A nanobody against a Microbacteriaceae cupin domain protein

Let us begin with the starting design, a nanobody that lies across several strands and loops of its target, an (S)-ureidoglycine aminohydrolase cupin domain-containing protein from Microbacteriaceae. Every structure and binding effect here is inferred by computation, and none is measured.

The target sequence: MVDSSTNALQPGGMIDALALSLDLAPADNVVAGTPHTGFYELMDTDGRSVGIWELGVGTVTDTEIDEVFVVISGSATVEFDDSDETLSLRPGSVGRLGAGMRTRWTVTETLRKIYIT

The starting nanobody: EVKLVESGGGLVQPGGSLRLSCAASGSTSRLAVMGWYRQTPGKQRDLVADITSSGATYYGDSVKGRFTISRDNTKNTVYLQMNSLKPEDTAVYYCYGRPHHEPFYWGQGTQVTVSS

Here is the predicted structure of the unmutated complex.
């Protein structure tokens, strides 16, 4: 999929990430609940991608890539298959994910994050 | 939109080998993760293996040591080399890919049957 709006965030511009409406669909790899998810890519230039991601209440699993994220709304926990570490996420949380990590995301209030990869 | 096309399935005897391929095409961002799930009738899909664009791999416990996943980023193609196949490996194998996050894109599936 190529999003024709991948350069929605131009130099000198801004976007209200909390107010932006995302197209949502049922999430894949659901462990619990019926969460819906979506994303909106703000910028994809020279191997750097910045966007907004949302996940509704429920639990999903994924294989991660290298990423830094900032939570802007909601709450969730992230568990990792290869460690006992658990992240408790809330607005303002900044996190780092590594390529190949297997994660379990349990969302308790619809979570929205900005991601930078 | 991303389109995933699998190939390489078929019928093989226990102990045999197969190599699956899956090519991604269409107007798309680079897929950050590509891999394979498999499904038997009446069961949920199981993650077999996947690989990130940087080369990090994951294998399900039941296939470690027997299956090898690899990826050619210039062709947007993922490969699954399946060795030492067992009857338990019989399933429909689905290629999948995702960009930076969901949603996932899925292939139509290819049947692998391991039977004497």
């Amino acid at each position: 999929m190529v999003d024709s709006s991948t350069n929605a965030l131009q130099p000198g511009g801004m976007i209200d990430a909390l107010a932006l409406s995302l197209d949502l669909a049922p999430a894949d790899n659901v462990v619990a609940g019926t969460p819906h998810t979506g994303f909106y890519e703000l910028m994809d230039t020279d191997g750097r991608s910045v966007g907004i991601w949302e996940l509704g209440v429920g639990t999903v699993t994924d294989t991660e890539i290298d990423e830094v994220f900032v939570v802007i709304s909601g709450s969730a926990t992230v568990e990792f298959d290869d460690s006992d570490e658990t992240l408790s996420l809330r607005p303002g949380s900044v996190g780092r994910l590594g390529a190949g990590m297997r994660t379990r995301w349990t969302v308790t209030e619809t979570l929205r994050k900005i991601y930078i990869t | 939109e991303v389109k995933l096309v699998e190939s390489g399935g078929g019928l093989v005897q226990p102990g045999g080998s197969l190599r699956l391929s899956c090519a991604a095409s269409g107007s798309t961002s680079r897929l950050a993760v590509m891999g394979w799930y498999r499904q038997t009738p009446g069961k949920q899909r199981d993650l077999v293996a996947d690989i990130t664009s940087s080369g990090a791999t994951y294998y399900g416990d039941s296939v470690k040591g027997r299956f090898t996943i690899s990826r050619d980023n210039t062709k947007n193609t993922v490969y699954l080399q399946m060795n030492s196949l067992k009857p338990e490996d019989t399933a429909v194998y689905y290629c999948y890919g995702r960009p930076h996050h969901e949603p996932f894109y899925w292939g139509q599936g290819t049947q692998v049957t391991v039977s004497s």

Numbering runs sequentially along each chain, with no antibody scheme. In the binder's CDR2, D50 hydrogen-bonds to target T63, T52 and A56 rest on target A99, and Y58 joins framework L47 against target R102. In CDR3, R98 forms a salt bridge with target D62, H100 and H101 lie against target Y115, and E102 and F104 meet the loop around target D28. Framework Y37 and W106 hydrogen-bond to that same loop.

Each variant carries substitutions in the binder and is compared with the template, meaning the best design so far.

1. First comes S53D with A56G and F104N. The predicted verdict: an impaired binder. Binder F104 lies against target D28 and N29, whereas asparagine offers only a hydrogen bond to D28. Glycine at 56 loosens the contact with target A99, and position 53 has no steady partner either way. Lost packing is a plausible cause.

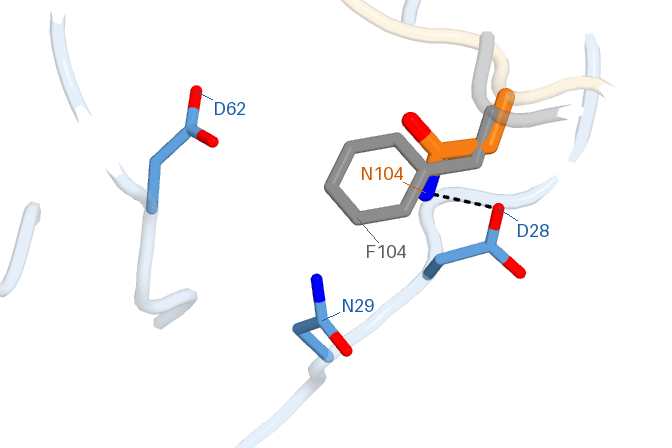
F104N beside target D28, N29 and D62, with the old side chain gray, the new one orange and target residues blue. Each close-up shows one of several predicted models, with close polar atoms joined by dashes; the text counts only contacts that most of the models share.

2. One would expect the D50E, Y58F and F104M variant to bind far more weakly than the template. It has no reliable pose, so we can reason only from the old contacts. The substitutions look mild, yet together they lengthen the side chain bonded to target T63, remove a hydroxyl near target R102 and take away the ring on target D28 and N29.

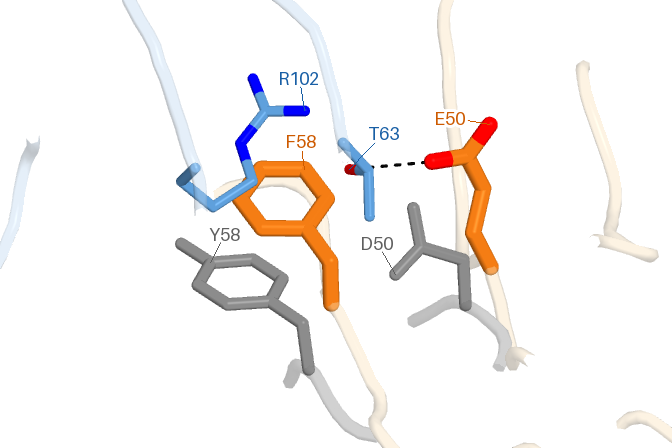
Y58F and D50E with target T63 and R102.

3. Under S27G and D50S, predicted affinity falls steeply, and the model cannot place the binder with confidence. Binder S27 has no steady contact to lose, so suspicion falls on position 50. Serine may be too short to reproduce aspartate's hydrogen bond to target T63.

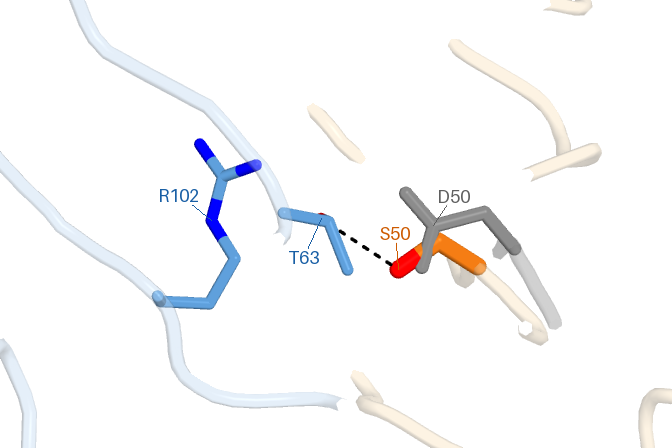
D50S with target T63 and R102.

4. When we assess S29E with Y105R, the variant is predicted to bind about as strongly as the template. Neither position engages the target steadily, before or after, which may be why both accept a charge. Binder E102 shifts from target T37 toward F39 without evident benefit, and the template stays.

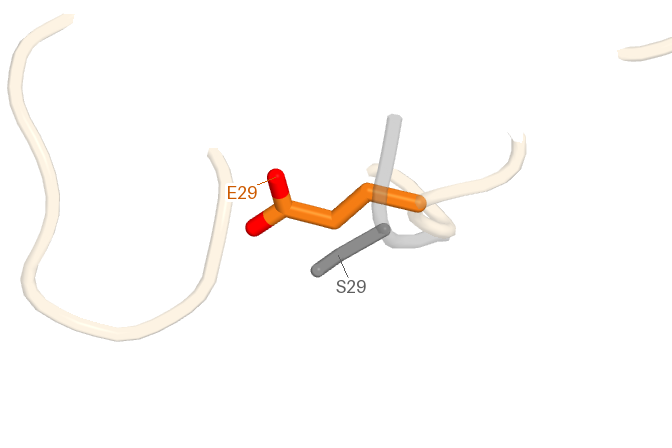
S29E, with the old binder laid onto the new pose and no target residue close enough to be drawn.

5. Next is T28I with Y58D and P103I. The computed verdict: a severely impaired binder. No dependable pose emerges. In the template, binder T28 has no steady partner, Y58 rests on target R102 and P103 grazes target F39. Losing the ring or the proline's hold on CDR3 could matter, but we cannot separate them.

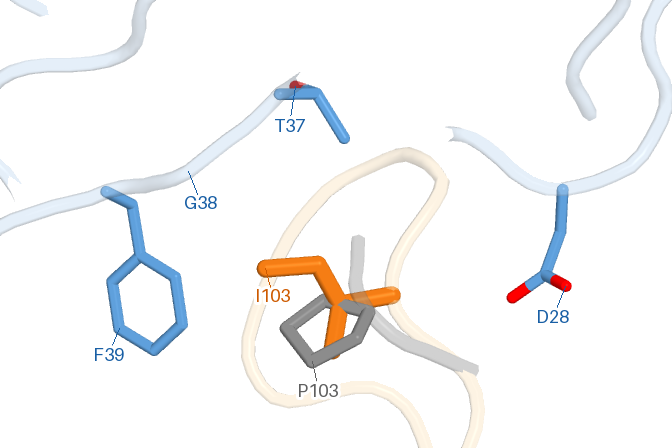
P103I with target D28, T37, G38 and F39.

6. With V33Y and D50W, we would expect much weaker binding. Binder V33 and D50 both sit by target T63, and two large aromatics probably crowd that spot while removing the aspartate's hydrogen bond. The new pose is too uncertain to confirm this.

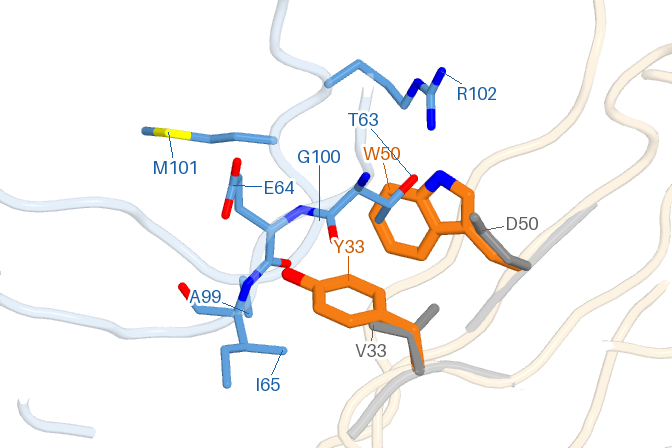
D50W and V33Y, laid onto the earlier design's pose, with target T63, I65, A99 and R102.

7. Under A32D and S54T, modelled affinity hardly moves. Binder position 32 still rests on target I65, and position 54 still brushes target A99. Elsewhere, binder R98 gains a salt bridge to target E64 and binder H101 a hydrogen bond to target K113. Added contacts need not bring a predicted gain, and we keep the template.

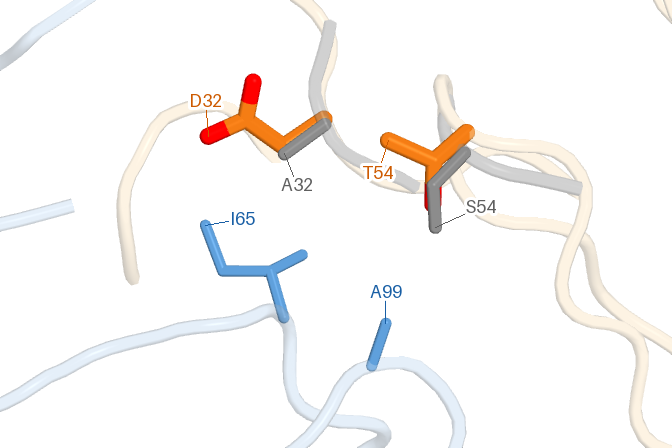
A32D and S54T with target I65 and A99.

8. For S27F with T52A, the prediction is weaker binding than the template's. Alanine shortens a side chain that rests on target A99, while phenylalanine adds bulk at a position with no steady partner. Without a trustworthy pose, either could be responsible.

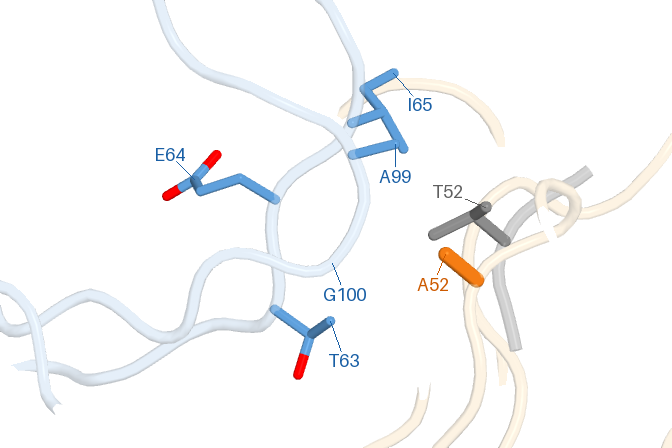
T52A with target T63, I65, A99 and G100.

9. Now take T52A with Y58L and F104Y. The predicted verdict: a much poorer binder. Again the placement is uncertain. These substitutions disturb the contacts with target A99, R102 and the D28 loop all at once, so the loss may be cumulative.

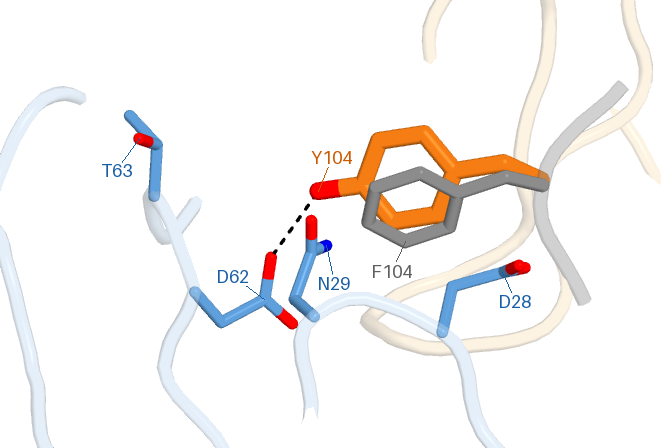
F104Y with target D28, N29, D62 and T63.

10. One would expect the T28I, A32S and E102G variant to bind more tightly than the template. Binder E102 holds its negative charge close to target D28. Glycine gives up a hydrogen bond to that residue's backbone and packing on target A27 and T37, but plausibly gains more by removing the repulsion. Binder S32 stays on target I65, now joined by binder T52, while I28 has no steady partner. No substitution is tested alone, and all three enter the new template.

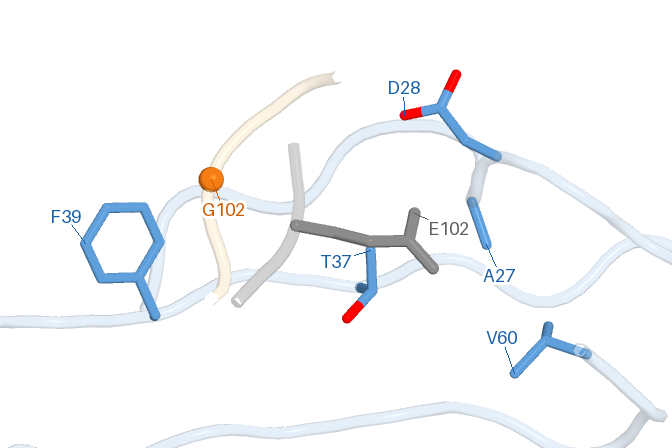
E102G with target A27, D28, T37 and F39.

11. Under A56L, Y96K and F104H, computed affinity drops sharply, and no convincing pose is found. Leucine may be too bulky against target A99, lysine puts a charge near target T63, and histidine is a more polar cover for target D28 and N29 than phenylalanine. Any of these could contribute.

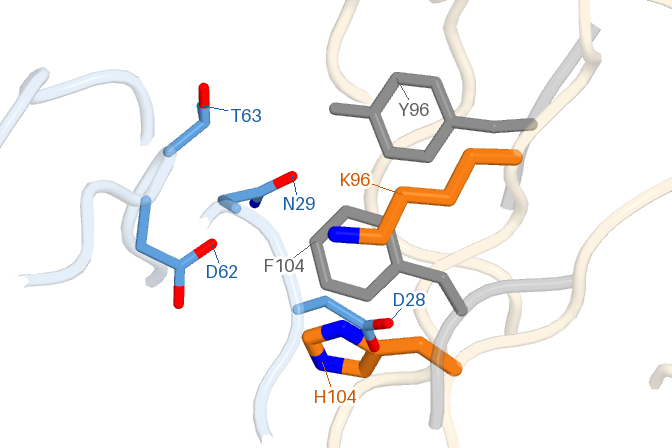
F104H and Y96K with target D28, N29, D62 and T63.

12. Assessed for binding, the S53D and Y58S variant is predicted to hold the target more strongly than the template. Serine still rests on target R102, so that contact does not require a ring, and binder D53 finds no steady partner. A small polar residue may suit the arginine better, though the contacts do not really explain the gain. Both substitutions go forward into the template.

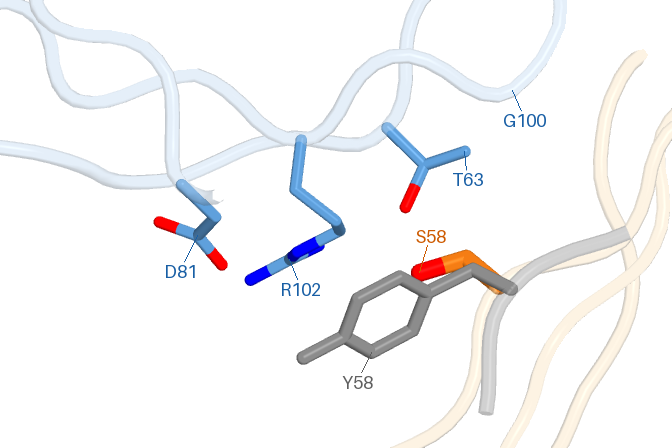
Y58S with target T63, D81, G100 and R102.

13. We turn to T52S with F104Y. The modelled verdict: an impaired binder. Without threonine's methyl group, position 52 leaves target I65 and only skims A99. Tyrosine at 104 gains a hydrogen bond to target D62, but loses the packing on target N29 and the backbone hydrogen bond to target D28. The new bond apparently fails to make up for these losses.

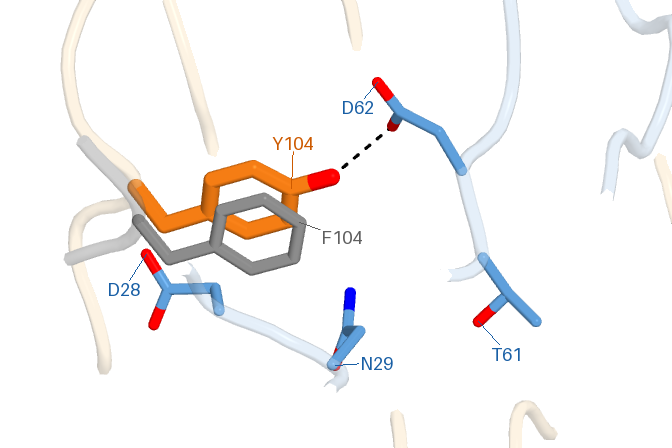
F104Y with target D28, N29, T61 and D62.

14. We would expect D50T, S54G and S58D together to weaken binding greatly. Threonine at 50 still touches target T63 but no longer hydrogen-bonds to it, and G54 loses a faint contact with target A99. Aspartate at 58 might seem a natural partner for target R102, yet it makes only glancing contact and no salt bridge.

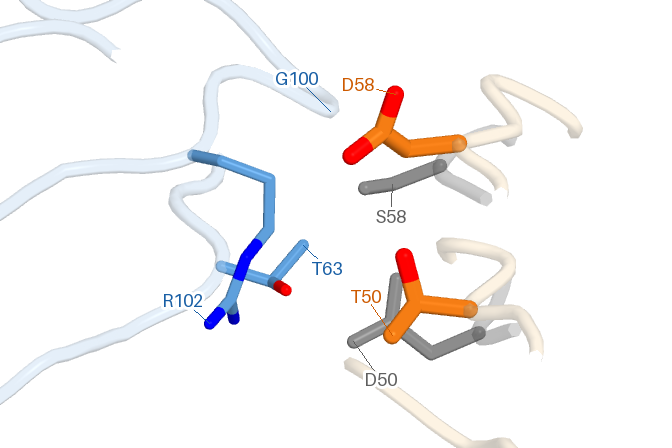
S58D and D50T with target T63, G100 and R102.

15. Under S32T and A56G, predicted affinity stays about level. Contact with target I65 and A99 thins, and binder H101 trades a hydrogen bond with target E67 for one with target W53. The template stays. Since A56G is tolerated here and S53D is in the template, F104N becomes the likelier cause of the loss in variant 1.

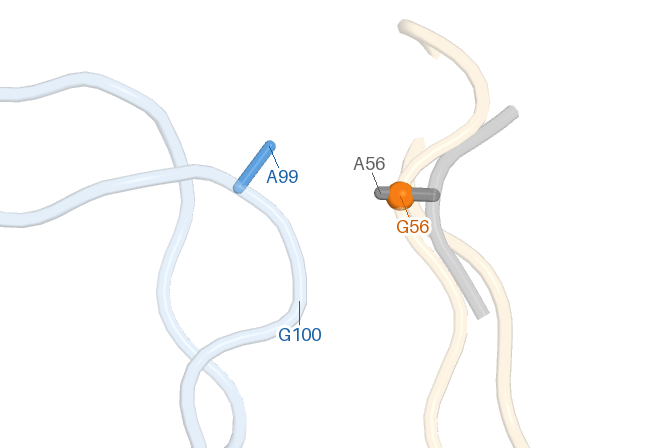
A56G with target A99 and G100.

16. For S32L with S58T, binding is computed to be weaker than the template's. Leucine keeps the contact with target I65, but binder T52 and H100 both lose it, as though displaced by the larger side chain. H100 also exchanges its hydrogen bond to target E67 for one to target T117. Threonine at 58 keeps target R102 and adds target G100, so the leucine is the more obvious suspect.

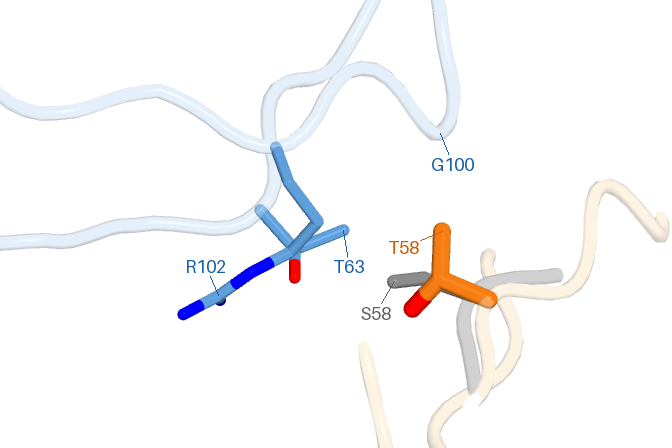
S58T with target T63, G100 and R102.

17. Here is S54N with S58G and F104L. The predicted verdict: a badly impaired binder. Glycine nearly lets go of target R102, and leucine retains packing on target D28 but loses N29, as does binder Y37. Binder N54 gains a hydrogen bond to target D66, and binder D50 a salt bridge to target R102. Once more, new polar contacts do not seem to replace lost packing.

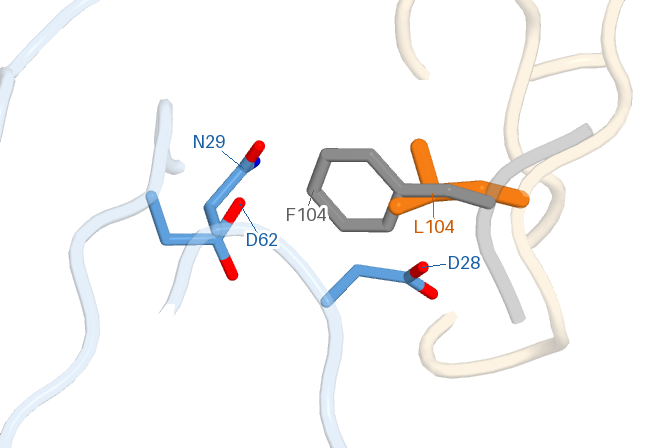
F104L with target D28, N29 and D62.

18. One would expect the A56E and R98G variant to bind far more weakly than the template. Glycine removes the salt bridge to target D62, glutamate loses the contact with target A99, and the binder adopts a different pose. This suggests that the arginine helps fix its orientation, although A56E may share the blame.

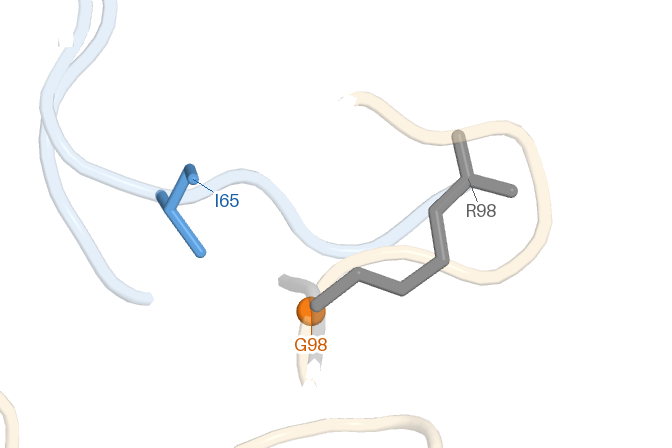
R98G with target I65, the old binder laid onto the new pose.

19. Under S58L, R98H and H100E, modelled affinity moves far downward. Leucine still rests on target R102, but histidine at 98 scarcely reaches target D62. Glutamate at 100 loses the packing on target Y115 and T117 and the hydrogen bond to target E67, and puts a negative charge among target D62, E64 and E67. Repulsion and the lost salt bridge are the likely explanation.

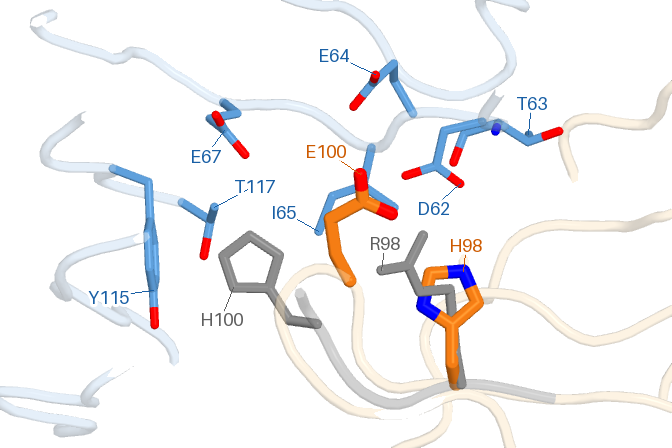
H100E and R98H with target D62, E64, I65, E67 and Y115.

The best design overall is therefore variant 12, which carries T28I, A32S, S53D, Y58S and E102G. It is predicted to bind far better than the start, with moderate confidence in its interface.

Its sequence: EVKLVESGGGLVQPGGSLRLSCAASGSISRLSVMGWYRQTPGKQRDLVADITDSGATSYGDSVKGRFTISRDNTKNTVYLQMNSLKPEDTAVYYCYGRPHHGPFYWGQGTQVTVSS

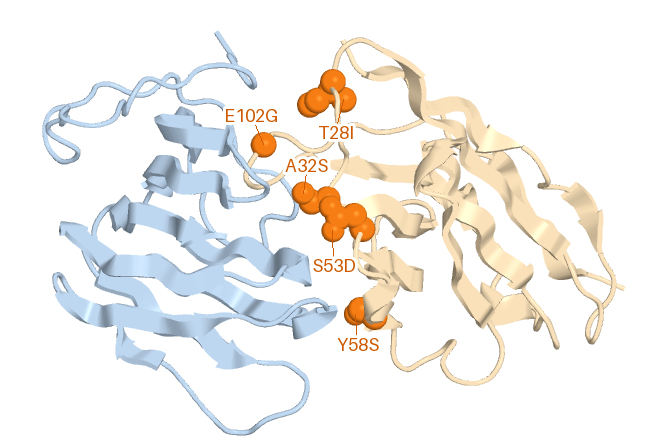
The final complex, with the target pale blue, the binder pale orange and the side chains that differ from the start as orange spheres.

So what does this target want? Because substitutions always come in groups, each preference is an inference. The predictions favor a CDR3 that respects the target's acidic surface. Binder R98 supplies a long, positive side chain for target D62. The histidines at binder 100 and 101 hydrogen-bond to target E67 and lie against target Y115, with H101 also on target F39 and W53. Glycine at binder 102 keeps a negative charge away from target D28.

The predictions also favor aspartate at binder 50 for target T63, threonine at 52 for target I65 and A99, and phenylalanine at 104 for target D28 and N29, with framework Y37 alongside. Every variant that replaces D50, T52 or F104 is predicted to bind more weakly. Small side chains suit binder 32 and 56, and serine does best at binder 58, beside L47 on target R102. Binder positions 29, 53 and 105, which make no steady contact, appear to tolerate charge.

What the predictions disfavor is acid at binder 100 or 102, bulk around target T63 and I65, and giving up established packing for a new hydrogen bond.